The target is MazF, a bacterial toxin.

Target sequence: MYKQRDILLIPIPFTDLTSSKKRPVLVLSNDDYNSKTDDIIVVAITSNFTSKDYSVFITNSDLLEGNLKIDSCIRVDKIYTLAQNIVIKKFGEVNDDVMNRVKNKINELIK

Starting binder: DSPIKRLIKNLEIMIEKAKNNPKEAEIVEEILESLLEIAKKEGNKELEDAIEQLLFEFWIKND

The two are predicted to dock like this:
């Protein structure tokens, strides 16, 4: 079962559906939700800093688990609901400080 | 450096050079996935883990 703060790899089909790309994501939904549904709610992770509004910067030191060799950001405005059974692999877990910063950015987004 | 470490360093260079060229990025991804399959078939866990980490980094860069 996937938990809040997990860094996962998921497949996201292109519009043409002839190829699949994989995308890193952060689990946003809490453990109670994740245990009771077939879904998880996630936000995108990218190293593309073209738009920095509603993003949380992370480095390797922000991970409790896993290895992040390139500085990245969590796009809190890129929210998806996904079936848990499509998850390819868990690559890590962010610390509580990152999760608090994500919550704060979401609050700014929806306040 | 071990042969695996040298290979990983060279693959990292290839990934960095390909980040602004979609055709090169596609080729690099195919190479990484092929190497992963070889590592799994050979039972080479060190290579398998290293390639999986590179693929994770590749996908995070190309999103």
């Amino acid at each position: 079962m996937y938990k809040q703060r997990d860094i996962l790899l998921i497949p996201i089909p292109f519009t043409d559906l002839t190829s699949s790309k994989k995308r890193p994501v952060l689990v946003l939904s809490n453990d109670d939700y994740n245990s009771k549904t077939d879904d998880i709610i996630v936000v995108a992770i990218t190293s593309n800093f073209t738009s920095k509004d509603y993003s949380v910067f992370i480095t390797n030191s922000d991970l409790l688990e896993g290895n992040l060799k390139i500085d990245s950001c969590i796009r809190v405005d890129k929210i998806y609901t996904l079936a848990q059974n499509i998850v390819i692999k868990k690559f890590g877990e962010v610390n509580d400080d990152v999760m608090n910063r994500v919550k704060n950015k979401i609050n700014e987004l929806i306040k | 450096d071990s042969p695996i470490k040298r290979l990983i360093k060279n693959l990292e260079i290839m990934i960095e050079k390909a980040k602004n060229n979609p055709k090169e990025a596609e080729i690099v991804e195919e190479i990484l996935e092929s190497l992963l399959e070889i590592a799994k078939k050979e039972g080479n866990k060190e290579l398998e883990d290293a390639i999986e980490q590179l693929l994770f980094e590749f996908w995070i860069k190309n999103d």

Every structure and binding outcome here is a computer prediction, and none comes from an experiment.

We begin with two swaps in the binder, K19->R and D63->N, and the result is predicted to bind more tightly. The starting design has no reliable placement on the target, whereas this one does. R19, on the first helix, hydrogen-bonds to target S47, and N63, in the tail, hydrogen-bonds to target T46 and the backbone of target K22. Either swap could be responsible, and both enter the running best.

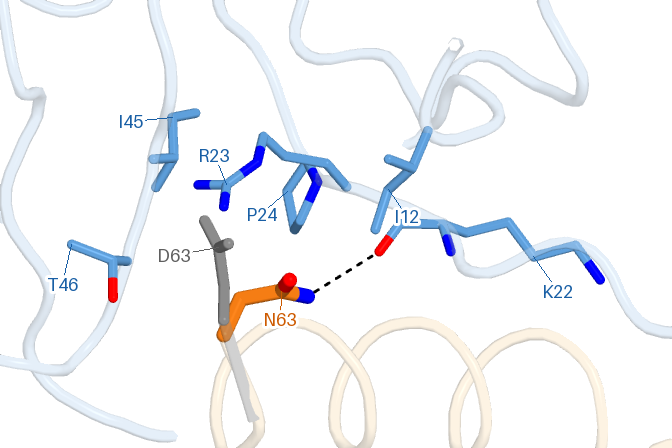
Binder swap D63->N near target K22, R23 and T46, with the old side chain gray, the new one orange and target residues blue. Dashes in these pictures mark polar contacts in a single prediction; a bond that most other predictions lack is treated as absent in the text.

On the third helix we try F56->M with W59->D, a pair that is far inferior by the score. In the running best, F56 lies against target I7, P24 and F91, and W59 against target L9 and K22. Without the two rings, the binder has no dependable pose. Putting a charge beside this greasy patch is a likely cost, and we keep neither swap.

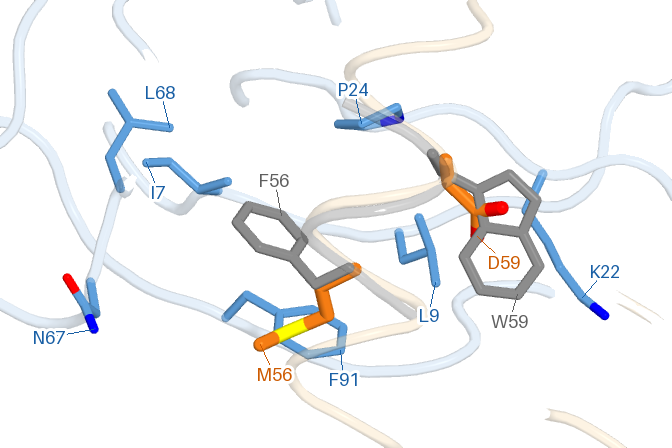
Binder swaps F56->M and W59->D, laid onto the earlier pose beside target I7, L9, P24 and F91.

At the same positions, F56->L with W59->Y leaves the score about level. L56 touches target L68 and F91, while Y59 spreads over target L9, K22, P24 and F91. Nearby, binder L55 reaches target F91, but binder E12 loses its salt bridge to target K69. The patch seems to accept other largely hydrophobic side chains. The running best stays as it is.

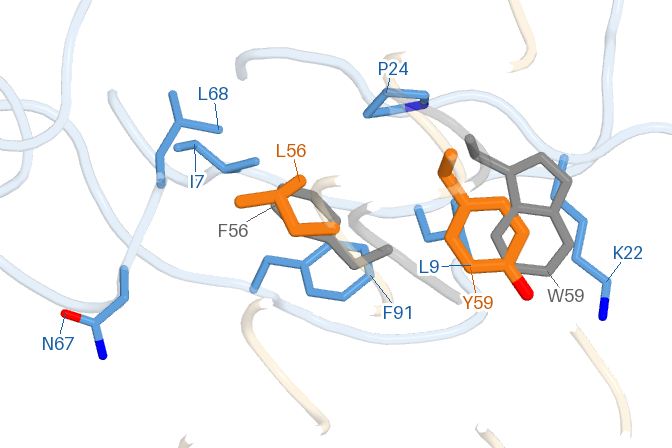
Binder swaps F56->L and W59->Y among target L9, K22, P24, L68 and F91.

The next step combines E57->W on the third helix with N63->E, and predicted binding is weaker. The first swap removes an acid that pairs with target K69, and the second replaces the amide that bonds to the backbone of target K22. Either loss could matter, but the variant's placement is too uncertain to tell us more, and it is dropped.

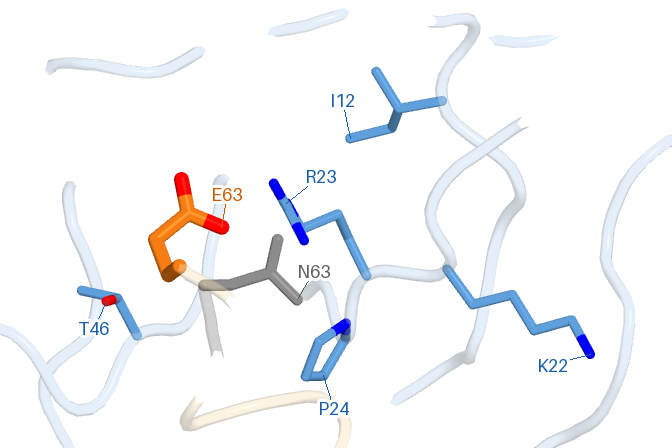
Binder swap N63->E beside target K22, R23 and T46.

What about W59->Y alone? It is superior by the score and joins the running best. Tyrosine rests on target L9 and K22 just as tryptophan does, while binder I60 trades target I70 for I45. The smaller ring may let the helix settle differently, though such similar contacts do little to explain the gain.

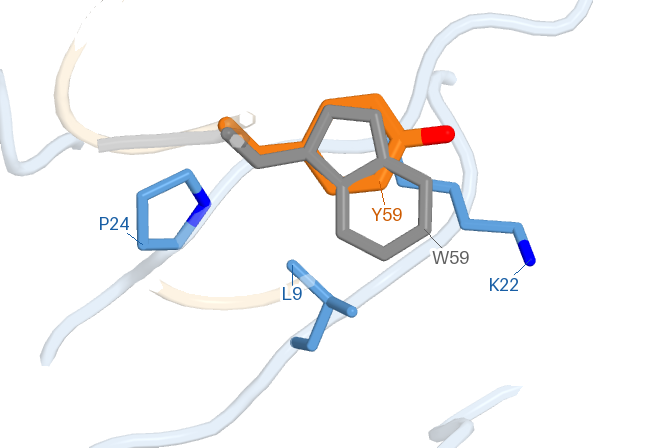
Binder swap W59->Y against target L9, K22 and P24.

Now we put E33->W on the second helix and I60->F on the third. This design is predicted to bind far more weakly, and it cannot be placed with confidence. Before the swaps, E33 forms a salt bridge with target K22, and I60 fits against target P24 and I45 with its backbone bonded to target S47. Crowding at position 60 and the lost charge pair are both plausible causes. We discard the pair.

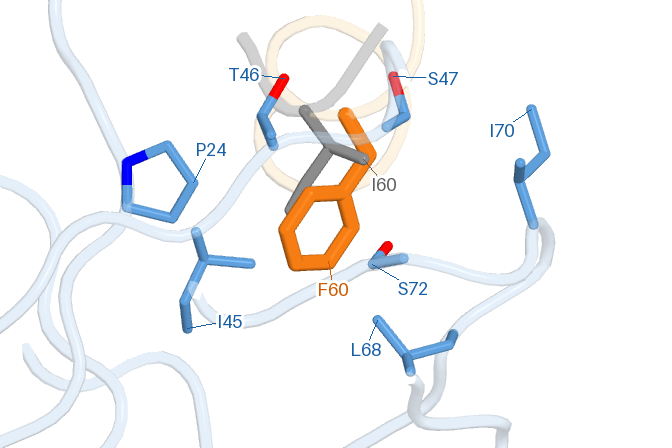
Binder swap I60->F near target P24, I45, S47 and I70.

With Q53->D and F56->L, both on the third helix, predicted binding tightens, and we carry both forward. Q53 bonds to the backbone of target N67; D53 also bonds to that residue and lies against target K69, whose positive charge should suit an acid. L56 exchanges target I7 and P24 for L68 while keeping F91, and binder E29 gains a salt bridge to target K22. This design differs from the earlier L56 and Y59 variant only by D53, which points to the aspartate as the useful change.

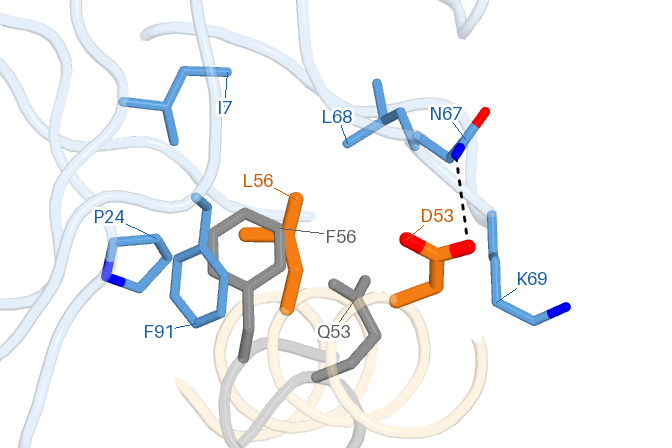
Binder swaps Q53->D and F56->L with target N67, L68, K69 and F91.

Next come I60->Q and N63->D, which prove far inferior by the score and are set aside. I60 by now nestles among target P24, I45, T46, S47, I70 and S72. Glutamine finds a hydrogen bond to target S72 but gives up most of that packing. D63 bonds to target T46 instead of the K22 backbone, perhaps because an aspartate side chain cannot donate a hydrogen bond. Binder R19 also lets go of target S47.

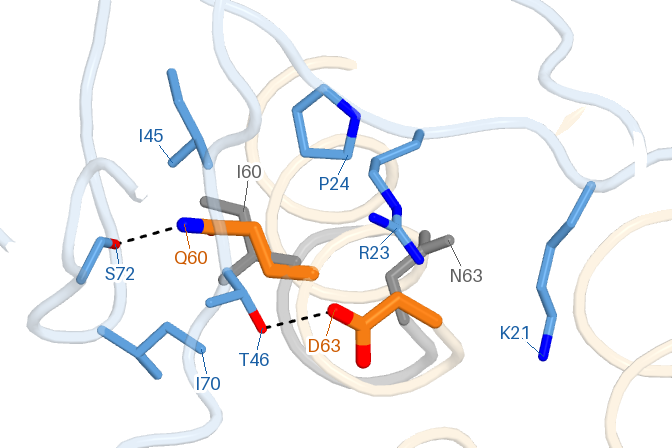
Binder swaps I60->Q and N63->D among target R23, P24, T46, I70 and S72.

Pairing E52->L on the third helix with N63->Y gives weaker predicted binding. Leucine still touches target K89 but cannot make glutamate's salt bridge, and Y63 stays against target R23 without the bond to the K22 backbone. The whole binder shifts, forming new salt bridges while losing hydrogen bonds to target S47 and N67. The new pairs apparently do not cover the losses, so the running best stands.

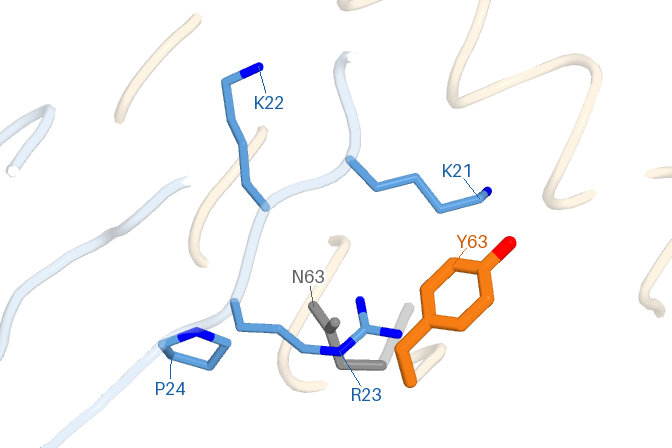
Binder swap N63->Y beside target K21, K22, R23 and P24.

R19->E together with E52->D makes little difference to the score. The shorter acid at position 52 preserves the salt bridge to target K89. E19 has no lasting partner, and target S47 loses its hydrogen bonds to binder positions 19 and 60. That suggests the arginine's bond is dispensable here, but with no gain, neither swap is kept.

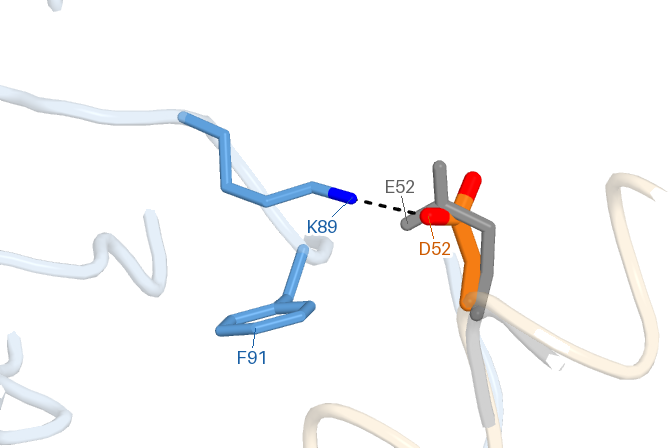
Binder swap E52->D next to target K89 and F91.

Suppose two residues trade places, through L56->Y and Y59->L. The predicted binding is much weaker, and no trustworthy pose emerges. In the running best, L56 meets target L68 and F91, and Y59 covers target L9, K22, P24 and F91. Since the composition is unchanged, shape probably matters: tyrosine may fit poorly at 56, or leucine may cover too little at 59. We keep the earlier arrangement.

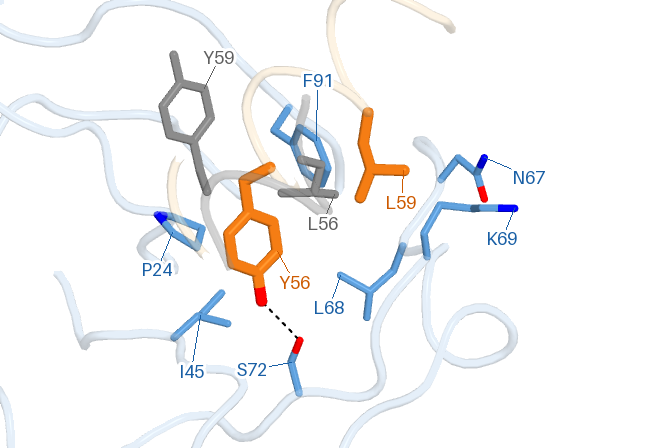
Binder swaps L56->Y and Y59->L near target P24, N67, L68 and F91.

Near the end of the third helix, I60->D with K61->A is far inferior by the score and is rejected. The original isoleucine packs into the site around target P24 and I45, and K61 leans on target I70. The variant has no settled placement. Burying a carboxylate where isoleucine sits would be costly, although this step cannot separate the two swaps.

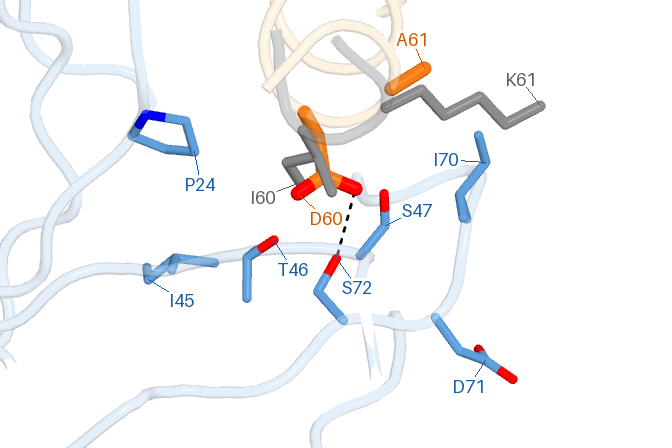
Binder swaps I60->D and K61->A with target P24, I45, S47 and I70.

Then we take I60->A by itself, and it too is predicted to bind far more weakly. Alanine adds no charge, but it removes most of the side chain that reaches target P24, I45, I70 and S72, and the pose becomes uncertain. This version of the binder seems to depend on that packing, so I60 stays.

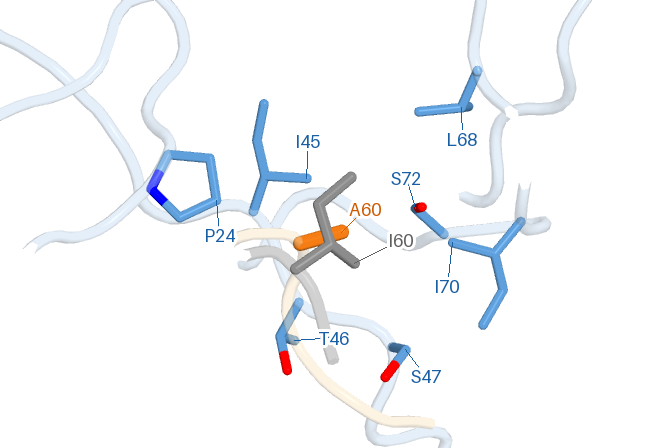
Binder swap I60->A, overlaid on the earlier pose near target P24, I45, I70 and S72.

Another single swap, E52->R, comes out far inferior by the score. E52 pairs with target K89, and arginine would set one positive charge against another. The binder no longer docks convincingly. With aspartate tolerated here and leucine part of a losing pair, a preference for an acid is the simplest reading, and we retain E52.

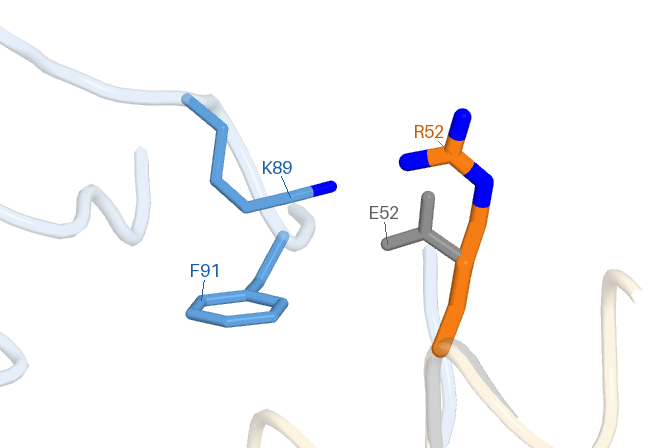
Binder swap E52->R, laid onto the earlier pose beside target K89 and F91.

We turn to E57->M with K61->A. The design is predicted to bind more tightly and becomes the running best. At this stage E57 touches target K69 without a salt bridge, and methionine extends that contact to target I70. A61 only grazes target S47 and I70, while binder I60 gains a bond from its backbone to that of target S47. Methionine may be taking over the packing on target I70 from the lysine, though neither swap is tested alone.

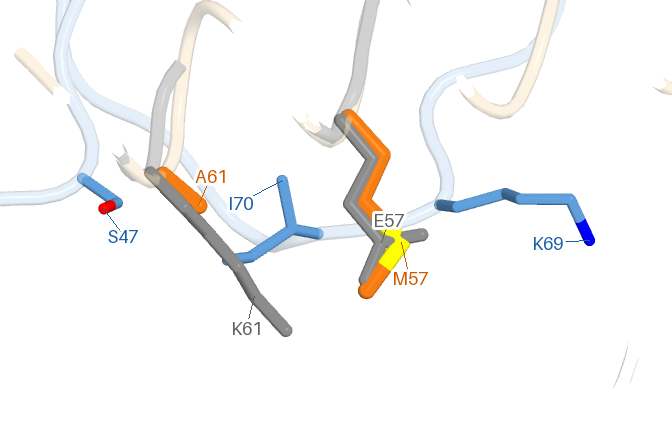
Binder swaps E57->M and K61->A beside target S47, K69 and I70.

For I8->V on the first helix and E33->I on the second, the score is essentially unchanged. Before and after, position 8 only brushes target K69 and position 33 only brushes target K22. Both now sit at the fringe of the interface, which probably explains the indifference. Neither swap is carried forward.

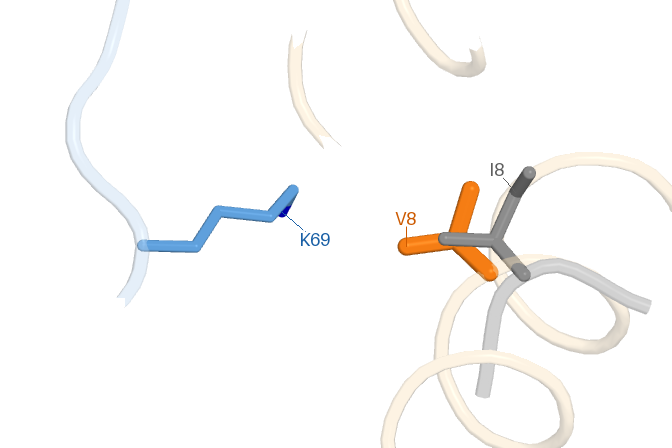
Binder swap I8->V near target K69.

E33->R with A61->N gives much weaker predicted binding, and we leave it behind. R33 loses even the faint contact with target K22, while N61 presses on target I70. Binder L56 parts from target L68, and the bond between the backbones of binder I60 and target S47 disappears. Asparagine may nudge the helix end away, or arginine may be repelled by the target's lysines.

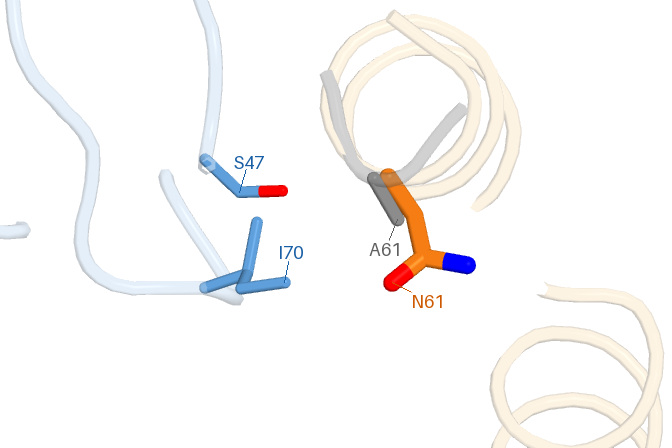
Binder swap A61->N with target S47 and I70.

Back on the third helix, L54->Y and I60->V score about the same as the running best, which remains in place. Tyrosine lies on target K69 as leucine does. Valine keeps target P24, T46 and S47 but no longer reaches I45, I70 or S72. New hydrogen bonds to target T46 and N48 may offset the reduced packing and a lost salt bridge between binder E12 and target K69.

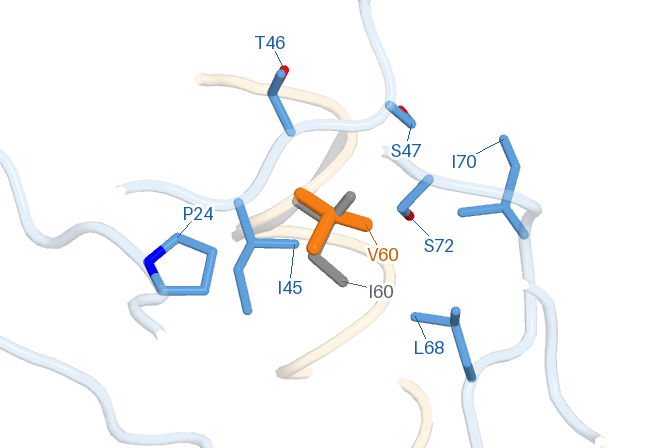
Binder swap I60->V among target P24, I45, T46 and S47.

Now I60->A returns, accompanied by N62->T, and the pair is superior by the score, so we keep both. A60 gives up isoleucine's packing, but its backbone bonds to target T46 and S47. T62 lightly touches target K21 and N48, where N62 has no stable contact. Binder R19 adds bonds to target N48 and the S47 backbone, and binder L56 reaches target P24. A small residue may let the helix end sit closer. Since the same swap alone fared so badly earlier, it seems to need support from T62, from the M57 and A61 acquired since, or from both.

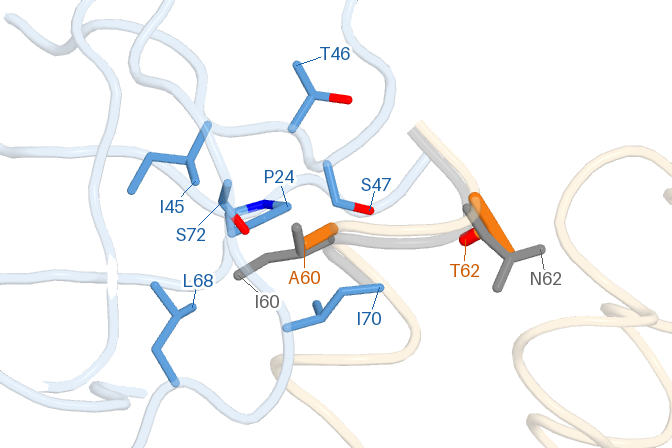
Binder swaps I60->A and N62->T near target P24, I45, T46 and S47.

That design is the best overall, and it is predicted to bind far more tightly than the start, with a confidently modelled interface. It carries K19->R, Q53->D, F56->L, E57->M, W59->Y, I60->A, K61->A, N62->T and D63->N.

Final binder: DSPIKRLIKNLEIMIEKARNNPKEAEIVEEILESLLEIAKKEGNKELEDAIEDLLLMFYAATN

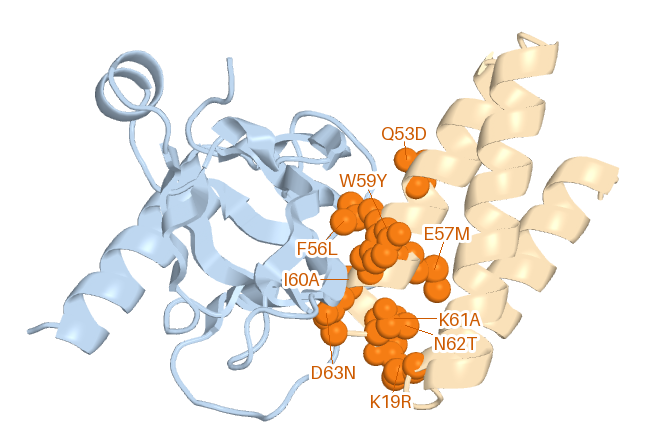
The whole final complex, with the target pale blue, the binder pale orange and side chains that differ from the start as orange spheres.

So what does MazF want from a binder? The predictions favor an interface carried by the third helix, with L55, L56 and an aromatic Y59 covering target L9, P24, L68 and F91, and M57 lying along target K69 and I70. Around that core they favor acids: binder position 52 facing target K89, D53 by target N67 and K69, and E12 and E29 paired with target K69 and K22 respectively. At the helix end, the binder's backbone and R19 hydrogen-bond to the target stretch from T46 to N48, and a neutral amide at binder position 63 holds the backbone of target K22. Binder position 60 suits a branched hydrophobic residue, or alanine in the company of M57, A61 and T62.

The predictions argue against a positive charge at binder position 52, and against trimming position 60 to alanine without that support. Less firmly, because the swaps come in pairs, they disfavor acids at 59 and 63, polar or aromatic side chains at 60, and exchanging the leucine and tyrosine at 56 and 59.